# Editing a minibinder against a Collierbacteria deaminase

The target is a CMP/dCMP-type deaminase domain-containing protein from Candidatus Collierbacteria, or possibly one domain of it.

Target sequence: MPILLELADRLREARVFSYAPVTDYHVGASILAVSGRICDGANIEIVTLSETGHAEEMAAKSLVMAGEIQLSGRRFIKAVAVCSEGKTAPCGRCRQILEEFCDNCLVIKVDLEENILRISSLERLLPDAFGPSTLGID

Starting binder: SNAMPYAIADDLVRSFLDEGYTSRYYKEPDGTEVDVLRKPGEETIIIMVRPSEDGPPGEVEVVVRFIPPN

A model of the two together, with the target as the first chain:
């Protein structure tokens, strides 16, 4: 079984640990590092929803806590799988976190109700025009 | 360039063929490429390469759907 399909299976298992008493909206995620290590995450919703923990964020932080940056460098994300029940894309905060740790990685959006996987790449709108190297700090 | 989605789809199709699935390929009028993979007693797998719903114009995505057996 290709590793990308394994990520989809893992996020289903991780979703079981989701805590969402207010919205009853449960999300799982799984991230593959360039080293081959995989960490999972689930959302943790609290009463003040602005403080809710996201599944993708948990998975990325778990890889950081496992020492992945020291092993592989800052751009350690190779692929991320996340639930996309309905049409919801990763929120802006999660996208920013993923862009911090990936150069050009795969995104697998898993619709658990329809049993559909959508696989694409995370590309920046202006990948070579904006960034530290394009600021012209001379 | 969209070479990566086509390479992913090819790898997936080959993986299922290696597991004893059979494949039927066709192309939809909108350019979507479809592989239907079947194996007796197993879920039918549909692998598509089609225009991305959320990406920039011209970007394609790989869609994988699992259909329960009859």
């Amino acid at each position: 079984m290709p590793i990308l399909l394994e990520l989809a299976d893992r996020l289903r298992e991780a979703r079981v640990f989701s805590y969402a008493p207010v919205t009853d909206y449960h999300v799982g995620a799984s991230i593959l590092a360039v080293s081959g290590r995989i960490c999972d995450g689930a959302n943790i919703e609290i009463v003040t929803l602005s403080e809710t923990g996201h599944a993708e964020e948990m998975a990325a932080k778990s890889l950081v806590m496992a020492g992945e940056i020291q092993l592989s460098g800052r751009r350690f994300i190779k692929a991320v799988a996340v639930c996309s029940e309905g049409k919801t894309a990763p929120c802006g905060r999660c996208r920013q976190i993923l862009e911090e740790f990936c150069d050009n990685c795969l995104v697998i959006k898993v619709d658990l109700e329809e049993n559909i996987l959508r696989i694409s790449s995370l590309e920046r709108l202006l990948p070579d025009a904006f960034g530290p190297s394009t600021l012209g700090i001379d | 360039s969209n070479a990566m989605p086509y390479a992913i789809a090819d790898d997936l199709v080959r993986s299922f063929l290696d597991e004893g699935y059979t494949s039927r390929y066709y192309k939809e009028p909108d350019g979507t490429e479809v592989d239907v993979l079947r194996k007796p007693g197993e879920e039918t797998i549909i692998i598509m390469v089609r225009p991305s719903e959320d990406g920039p114009p011209g970007e394609v995505e790989v869609v994988v759907r699992f259909i329960p057996p009859n």

Every structure and effect described here is a model's prediction, plausible but not verified by measurement.

1. What do I8M and R65E do to the binder's affinity for the target? They are predicted to lower it, so the starting design remains the current lead. Binder Ile8, on helix 1, rests against the target's Leu106 and Ile119, while binder Arg65, on strand 4, pairs with target Glu114 and leans on Ile116. The variant cannot be placed with confidence. Putting a negative charge near Glu114 may hurt, but either edit could be responsible.

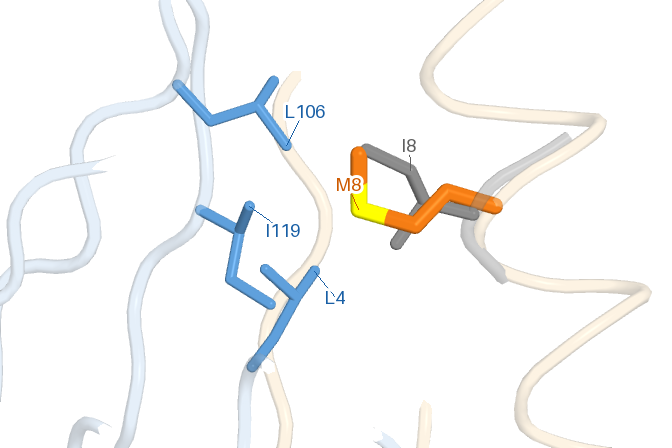
I8M near target Leu4, Leu106 and Ile119, overlaid on the earlier pose, with the old side chain gray, the new one orange and target residues blue. These views use one predicted model apiece and draw its polar contacts as dashes; the description keeps to bonds found in a majority of the models.

2. Will L12F and E61M let the binder engage the target more strongly? Yes, the model expects so, and both edits enter the current lead. On helix 1, Leu12 only grazes target Ile119, whereas Phe12 settles against Pro2, Leu4, Leu5 and Ile119, a nonpolar patch well suited to a broad ring. On strand 4, Met61 trades glutamate's salt bridge with target Arg118 for packing against that residue. Either change, or both, may supply the gain.

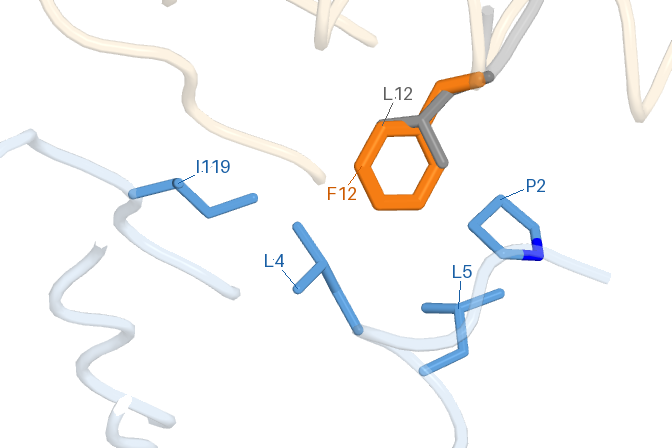
L12F beside target Pro2, Leu4, Leu5 and Ile119.

3. Is binding preserved in the S15N, V64A variant? Yes, predicted binding is essentially preserved, and the current lead stays. Helix residue Ser15 sits against target Pro2, which asparagine only brushes, though binder Asp11 now meets target Met1. On strand 4, Ala64 keeps valine's hydrogen bond to target Leu117. That bond joins backbone to backbone, which probably explains why a smaller side chain will do.

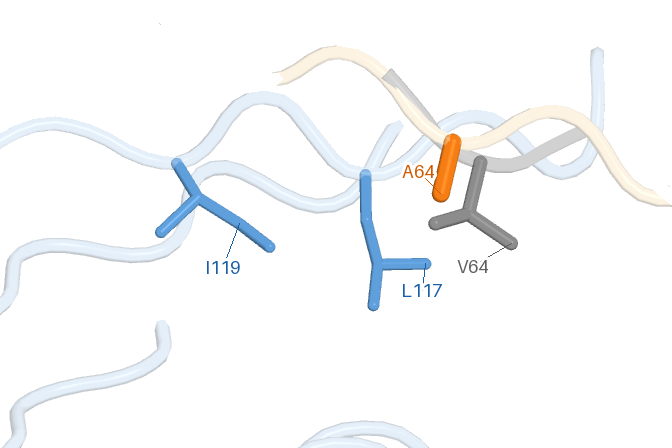
V64A beside target Leu117 and Ile119.

4. How do V62L and F66N affect affinity? The model sees no meaningful change, and neither is kept. The binder shifts, and Leu62 still lies against target Ile119 but moves its backbone bond from Ile119 to Leu117. Further along strand 4, Asn66 gives up phenylalanine's packing on target Leu5 and Leu117 and its backbone bond to Asn115. New contacts, including a salt bridge from binder Glu59 to target Lys109, may compensate.

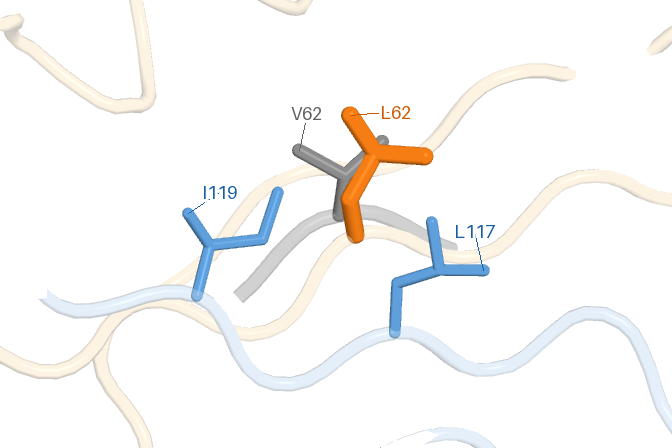
V62L near target Leu117 and Ile119, with the old binder overlaid on the new pose.

5. Will M61E and V64A strengthen the binder's hold? No, it is predicted to weaken, and both are dropped. Glu61 loses methionine's contact with target Arg118 without recovering the original salt bridge. Ala64 keeps its backbone bond, but the pose slides and binder Phe12 leaves target Leu5. Since V64A is tolerated in round 3, the glutamate is the likelier cause.

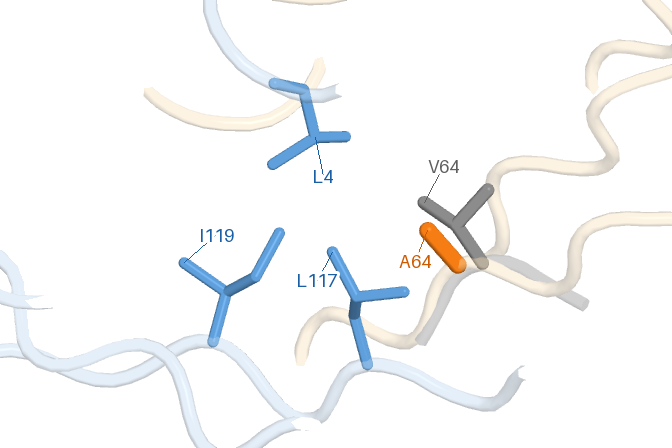
V64A with target Leu4, Leu117 and Ile119.

6. Does binding survive D18N and D35N? Yes, it is modelled as about the same, leaving the current lead in place. Neither position, on helix 1 and strand 2 respectively, has a lasting contact with the target before or after, so these charges seem dispensable. Binder Arg65 loses its salt bridge and Phe66 its packing on target Leu5 and Leu117, at no evident cost.

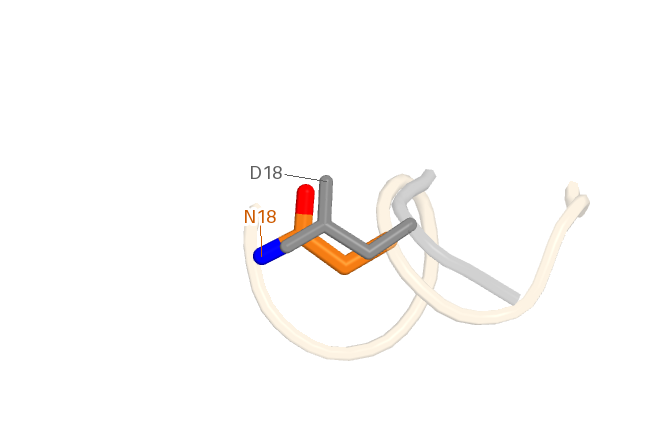
D18N, with the old binder overlaid on the new pose and no target residue close enough to draw.

7. What do M4L and F66Y do to affinity? Predicted affinity holds steady, and the edits are set aside. On helix 1, Leu4 covers target Leu106 as methionine does. Tyr66, with its added hydroxyl, only skims target Leu5 and Asn115. The binder shifts and loses packing on target Ile119 and Arg118, perhaps offset by new contacts with Met1, Pro2 and Leu4 at the target's N-terminus.

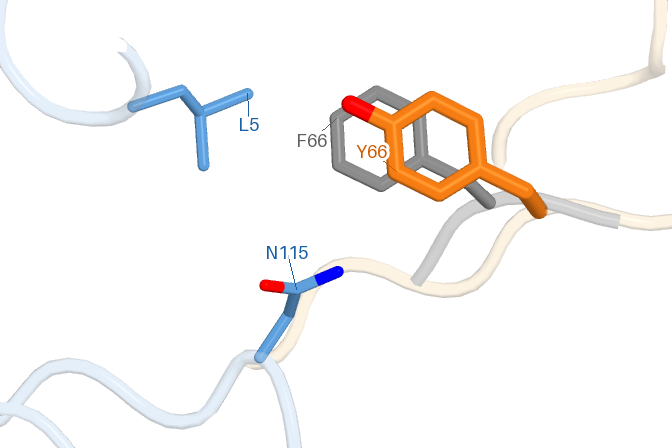
F66Y near target Leu5 and Asn115, with the old binder overlaid on the new pose.

8. Will S1N and V64D make the binder grip more tightly? No, predicted binding is far weaker, and both are discarded. Binder Ser1 merely brushes target Glu123, while Val64 bonds to the backbone of target Leu117 amid nonpolar side chains. The variant has no reliable pose. Aspartate is the natural suspect, because it is costly to bury and a poor strand former, though it is not tested alone.

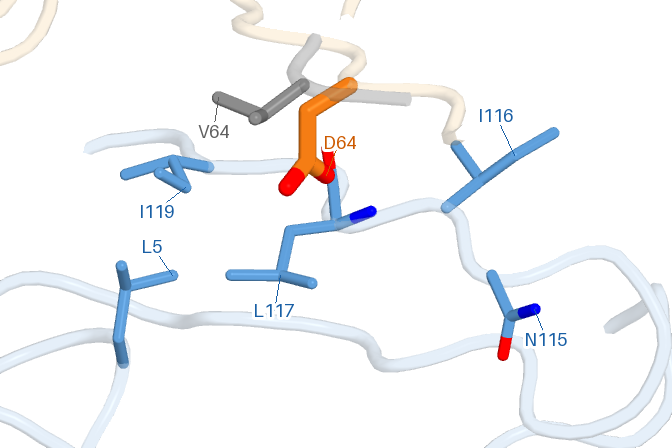
V64D near target Leu5, Asn115, Ile116, Leu117 and Ile119, overlaid on the earlier pose.

9. Is binding preserved with F16Y and V64A? Yes, essentially, according to the model, and the current lead is unchanged. On helix 1, Phe16 just reaches target Leu5, while Tyr16 rests on Pro2. Ala64 now touches target Leu5 and bonds to the backbone of Asn115 instead of Leu117. As in round 4, the strand appears able to slip into a different pairing with little penalty.

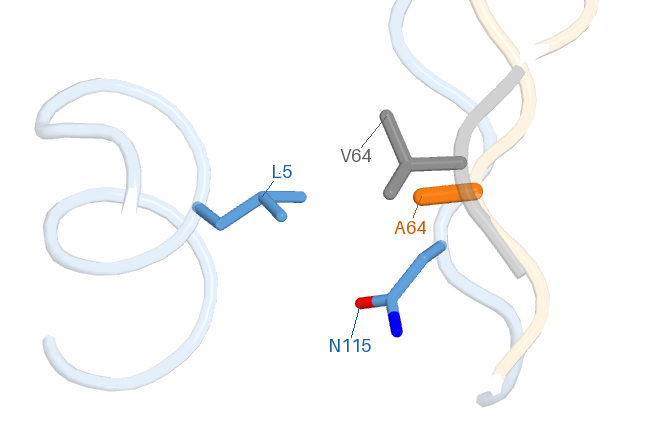
V64A near target Leu5 and Asn115, with the old binder overlaid on the new pose.

10. What happens to affinity with F12I and S15T? It is predicted to fall, so neither is adopted. Thr15 keeps serine's contact with target Pro2. Ile12, however, only grazes target Met1 and Ile119, leaving the patch under phenylalanine largely uncovered. The shorter reach of isoleucine is the more plausible explanation.

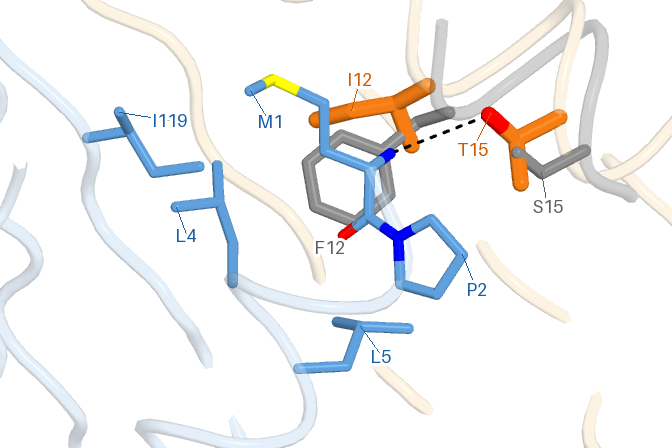
F12I and S15T beside target Met1, Pro2, Leu4, Leu5 and Ile119.

11. Will F12L and M61A let the binder engage more strongly? No, less strongly in the prediction, and the current lead stands. Leu12 again hardly reaches target Ile119. Ala61 leaves target Arg118 and only skims Ile119 and Ser120, while binder Phe66 comes off target Leu117. Both edits remove nonpolar bulk, so their shares of the loss cannot be separated.

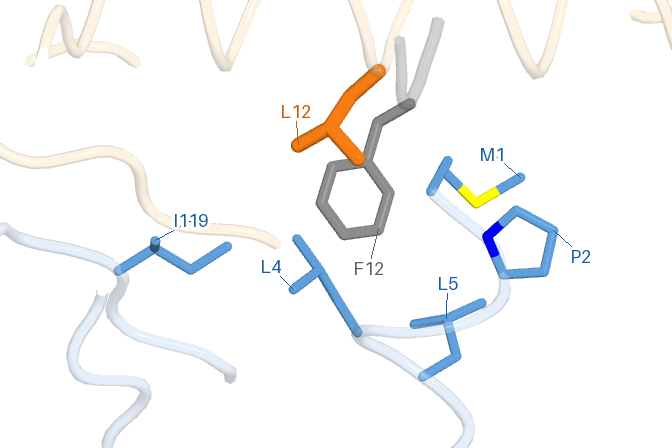
F12L with target Met1, Pro2, Leu4, Leu5 and Ile119.

12. Does the S1N, R65S variant retain its binding? No, computed binding is reduced, and it is not carried forward. Asn1 loses a faint contact with target Glu123, and Ser65 loses arginine's contacts with Glu114 and Ile116. The pose shifts, pulling binder Ile8 and Phe12 off target Ile119 and breaking Val62's backbone bond to it. Because the salt bridge vanishes harmlessly in round 6, arginine's length may matter more than that charge pair.

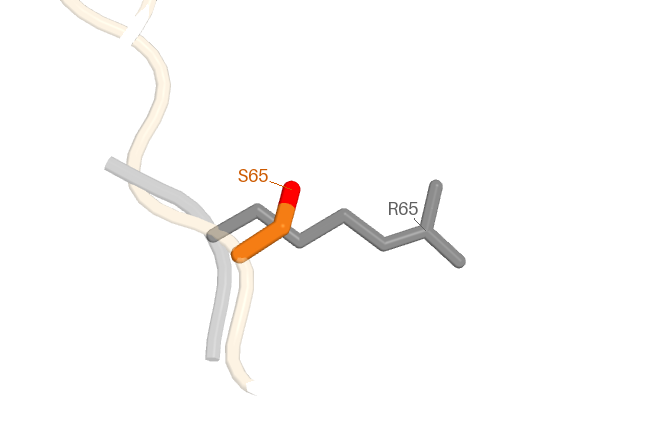
R65S, with the old binder overlaid on the new pose and no target residue close enough to draw.

13. What do I8N and M61L do to affinity? They lower it sharply in the model, and both are rejected. Polar Asn8 abandons isoleucine's contacts with target Leu106 and Ile119, and the binder takes up a different pose. Leu61 still lies against target Arg118 and also meets Ile116. Asparagine, a poor helix former facing a greasy surface, looks the likelier cause.

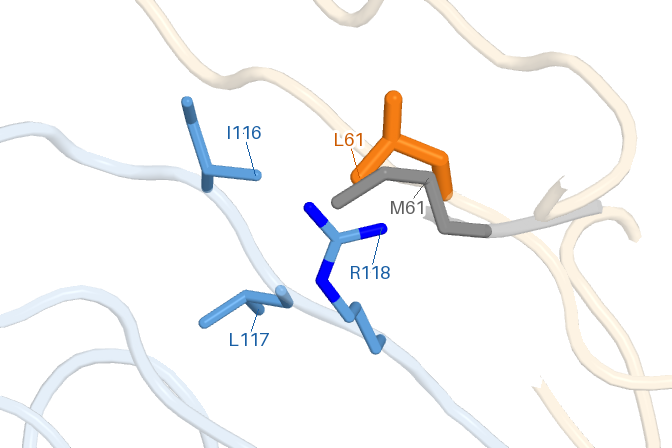
M61L near target Ile116, Leu117 and Arg118, with the old binder overlaid on the new pose.

14. Will P5F and I8T tighten the interaction? Yes, the model predicts stronger binding, and both join the current lead. Binder Pro5, on helix 1, has no lasting target contact, but Phe5 reaches target Leu106, Ser120 and Ser121. Thr8 only lightly touches target Leu4, Leu106 and Ile119, and binder Arg65's salt bridge disappears. The new ring plausibly outweighs the packing lost with isoleucine, although neither edit is tried alone.

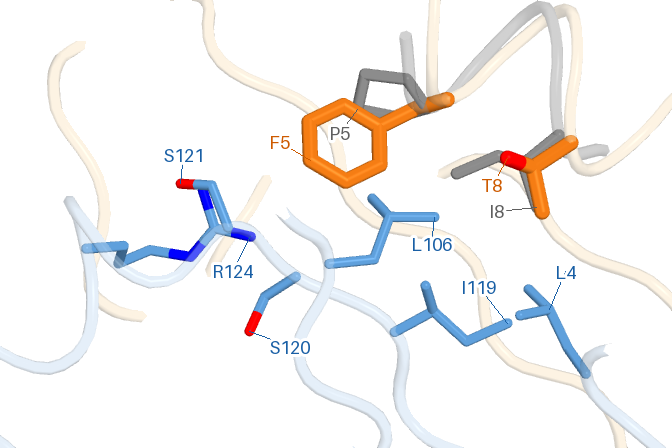
P5F and I8T among target Leu4, Leu106, Ile119, Ser120, Ser121 and Arg124.

15. Is binding preserved in the F12L, M61Q variant? Yes, it is expected to be about equal, so the current lead keeps Phe12 and Met61. This time Leu12 sits against target Pro2 and Leu5, though not Leu4 or Ile119, and Gln61 just brushes Arg118 and Ile119. Binder Glu19 gains a hydrogen bond to target Met1 as Phe66 loses its bond to Asn115. The contrast with round 11 could reflect glutamine's length or support from Phe5.

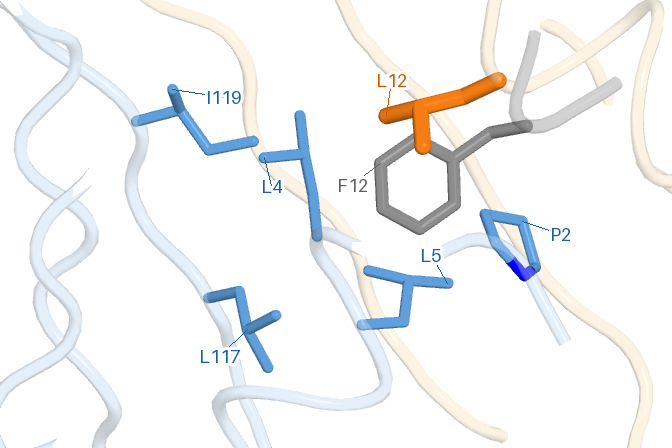
F12L beside target Pro2, Leu4, Leu5, Leu117 and Ile119.

16. How do G55W and E59S change affinity? By nothing meaningful in the prediction, and neither loop edit is kept. Trp55 only grazes target Arg124, from a position where glycine has no steady contact. Ser59 gives up glutamate's salt bridge to Arg124 and hydrogen bond to Ser121, but still packs against Arg124 and now hydrogen bonds to it. New bonds from binder Ser1 to target Arg124 and binder Asp54 to target Ser120 may balance the exchange.

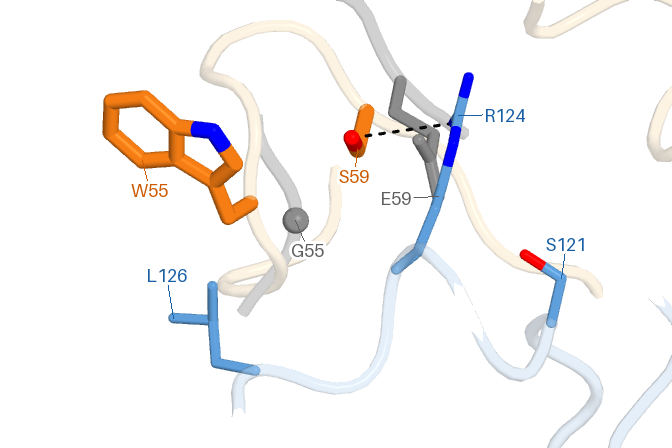
E59S and G55W near target Ser121, Arg124 and Leu126.

17. Will M61E and V64I let the binder engage more strongly? No, predicted binding weakens, and both are left out. Ile64 keeps the backbone bond to target Leu117, but Glu61 scarcely touches the Arg118 that methionine lies against. Binder Phe12 also moves from target Pro2 toward Met1. The echo of round 5 points to glutamate, though isoleucine may contribute.

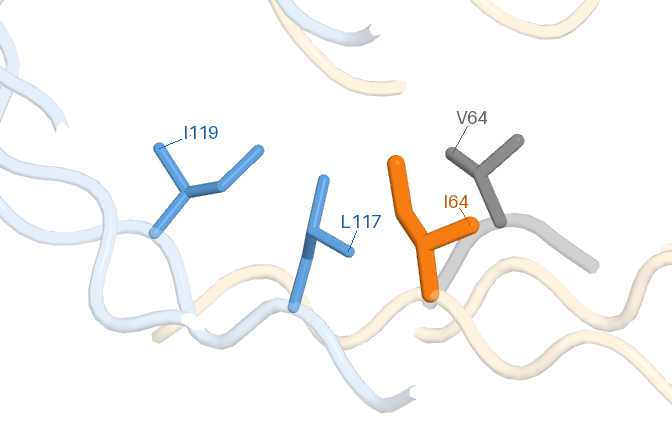
V64I beside target Leu117 and Ile119.

The best design overall comes from round 14 and carries P5F, I8T, L12F and E61M. It is predicted to bind far better than the start, with a confidently modelled interface.

Final binder: SNAMFYATADDFVRSFLDEGYTSRYYKEPDGTEVDVLRKPGEETIIIMVRPSEDGPPGEVMVVVRFIPPN

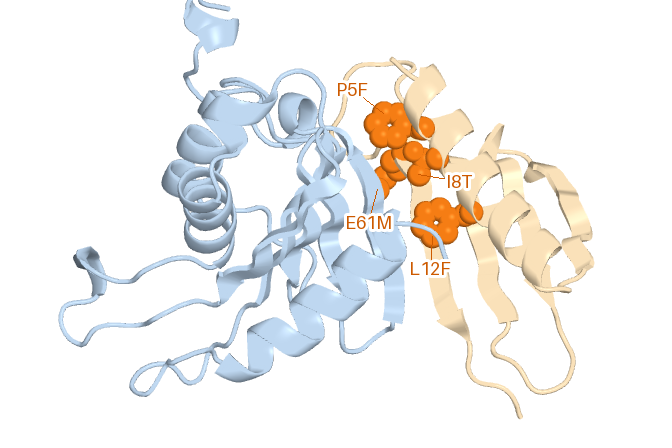
The whole final complex, with the target pale blue, the binder pale orange and side chains that differ from the start as orange spheres.

So what does this target want? The predictions favor a helix that covers its nonpolar surface with large side chains: binder Phe12 over target Pro2, Leu4, Leu5 and Ile119, and binder Phe5, alongside Met4, over target Leu106. Leucine can serve at 12 in one later variant, and threonine is acceptable at 8 when Phe5 is present.

They also favor a strand that pairs its backbone with the target's, through binder Val62, Val64 and Phe66 opposite target Ile119, Leu117 and Asn115. Position 64 suits a small nonpolar residue, while 66 is more forgiving. A long, uncharged side chain at 61 suits target Arg118, and Arg65 is worth keeping against target Ile116. At the loop, glutamate or serine at 59 can meet target Arg124.

The predictions disfavor variants with glutamate at 61, aspartate at 64, asparagine at 8, isoleucine at 12 or a replacement for Arg65, though each comes paired with another edit. Overall, nonpolar packing and backbone pairing appear to count for more here than any single salt bridge.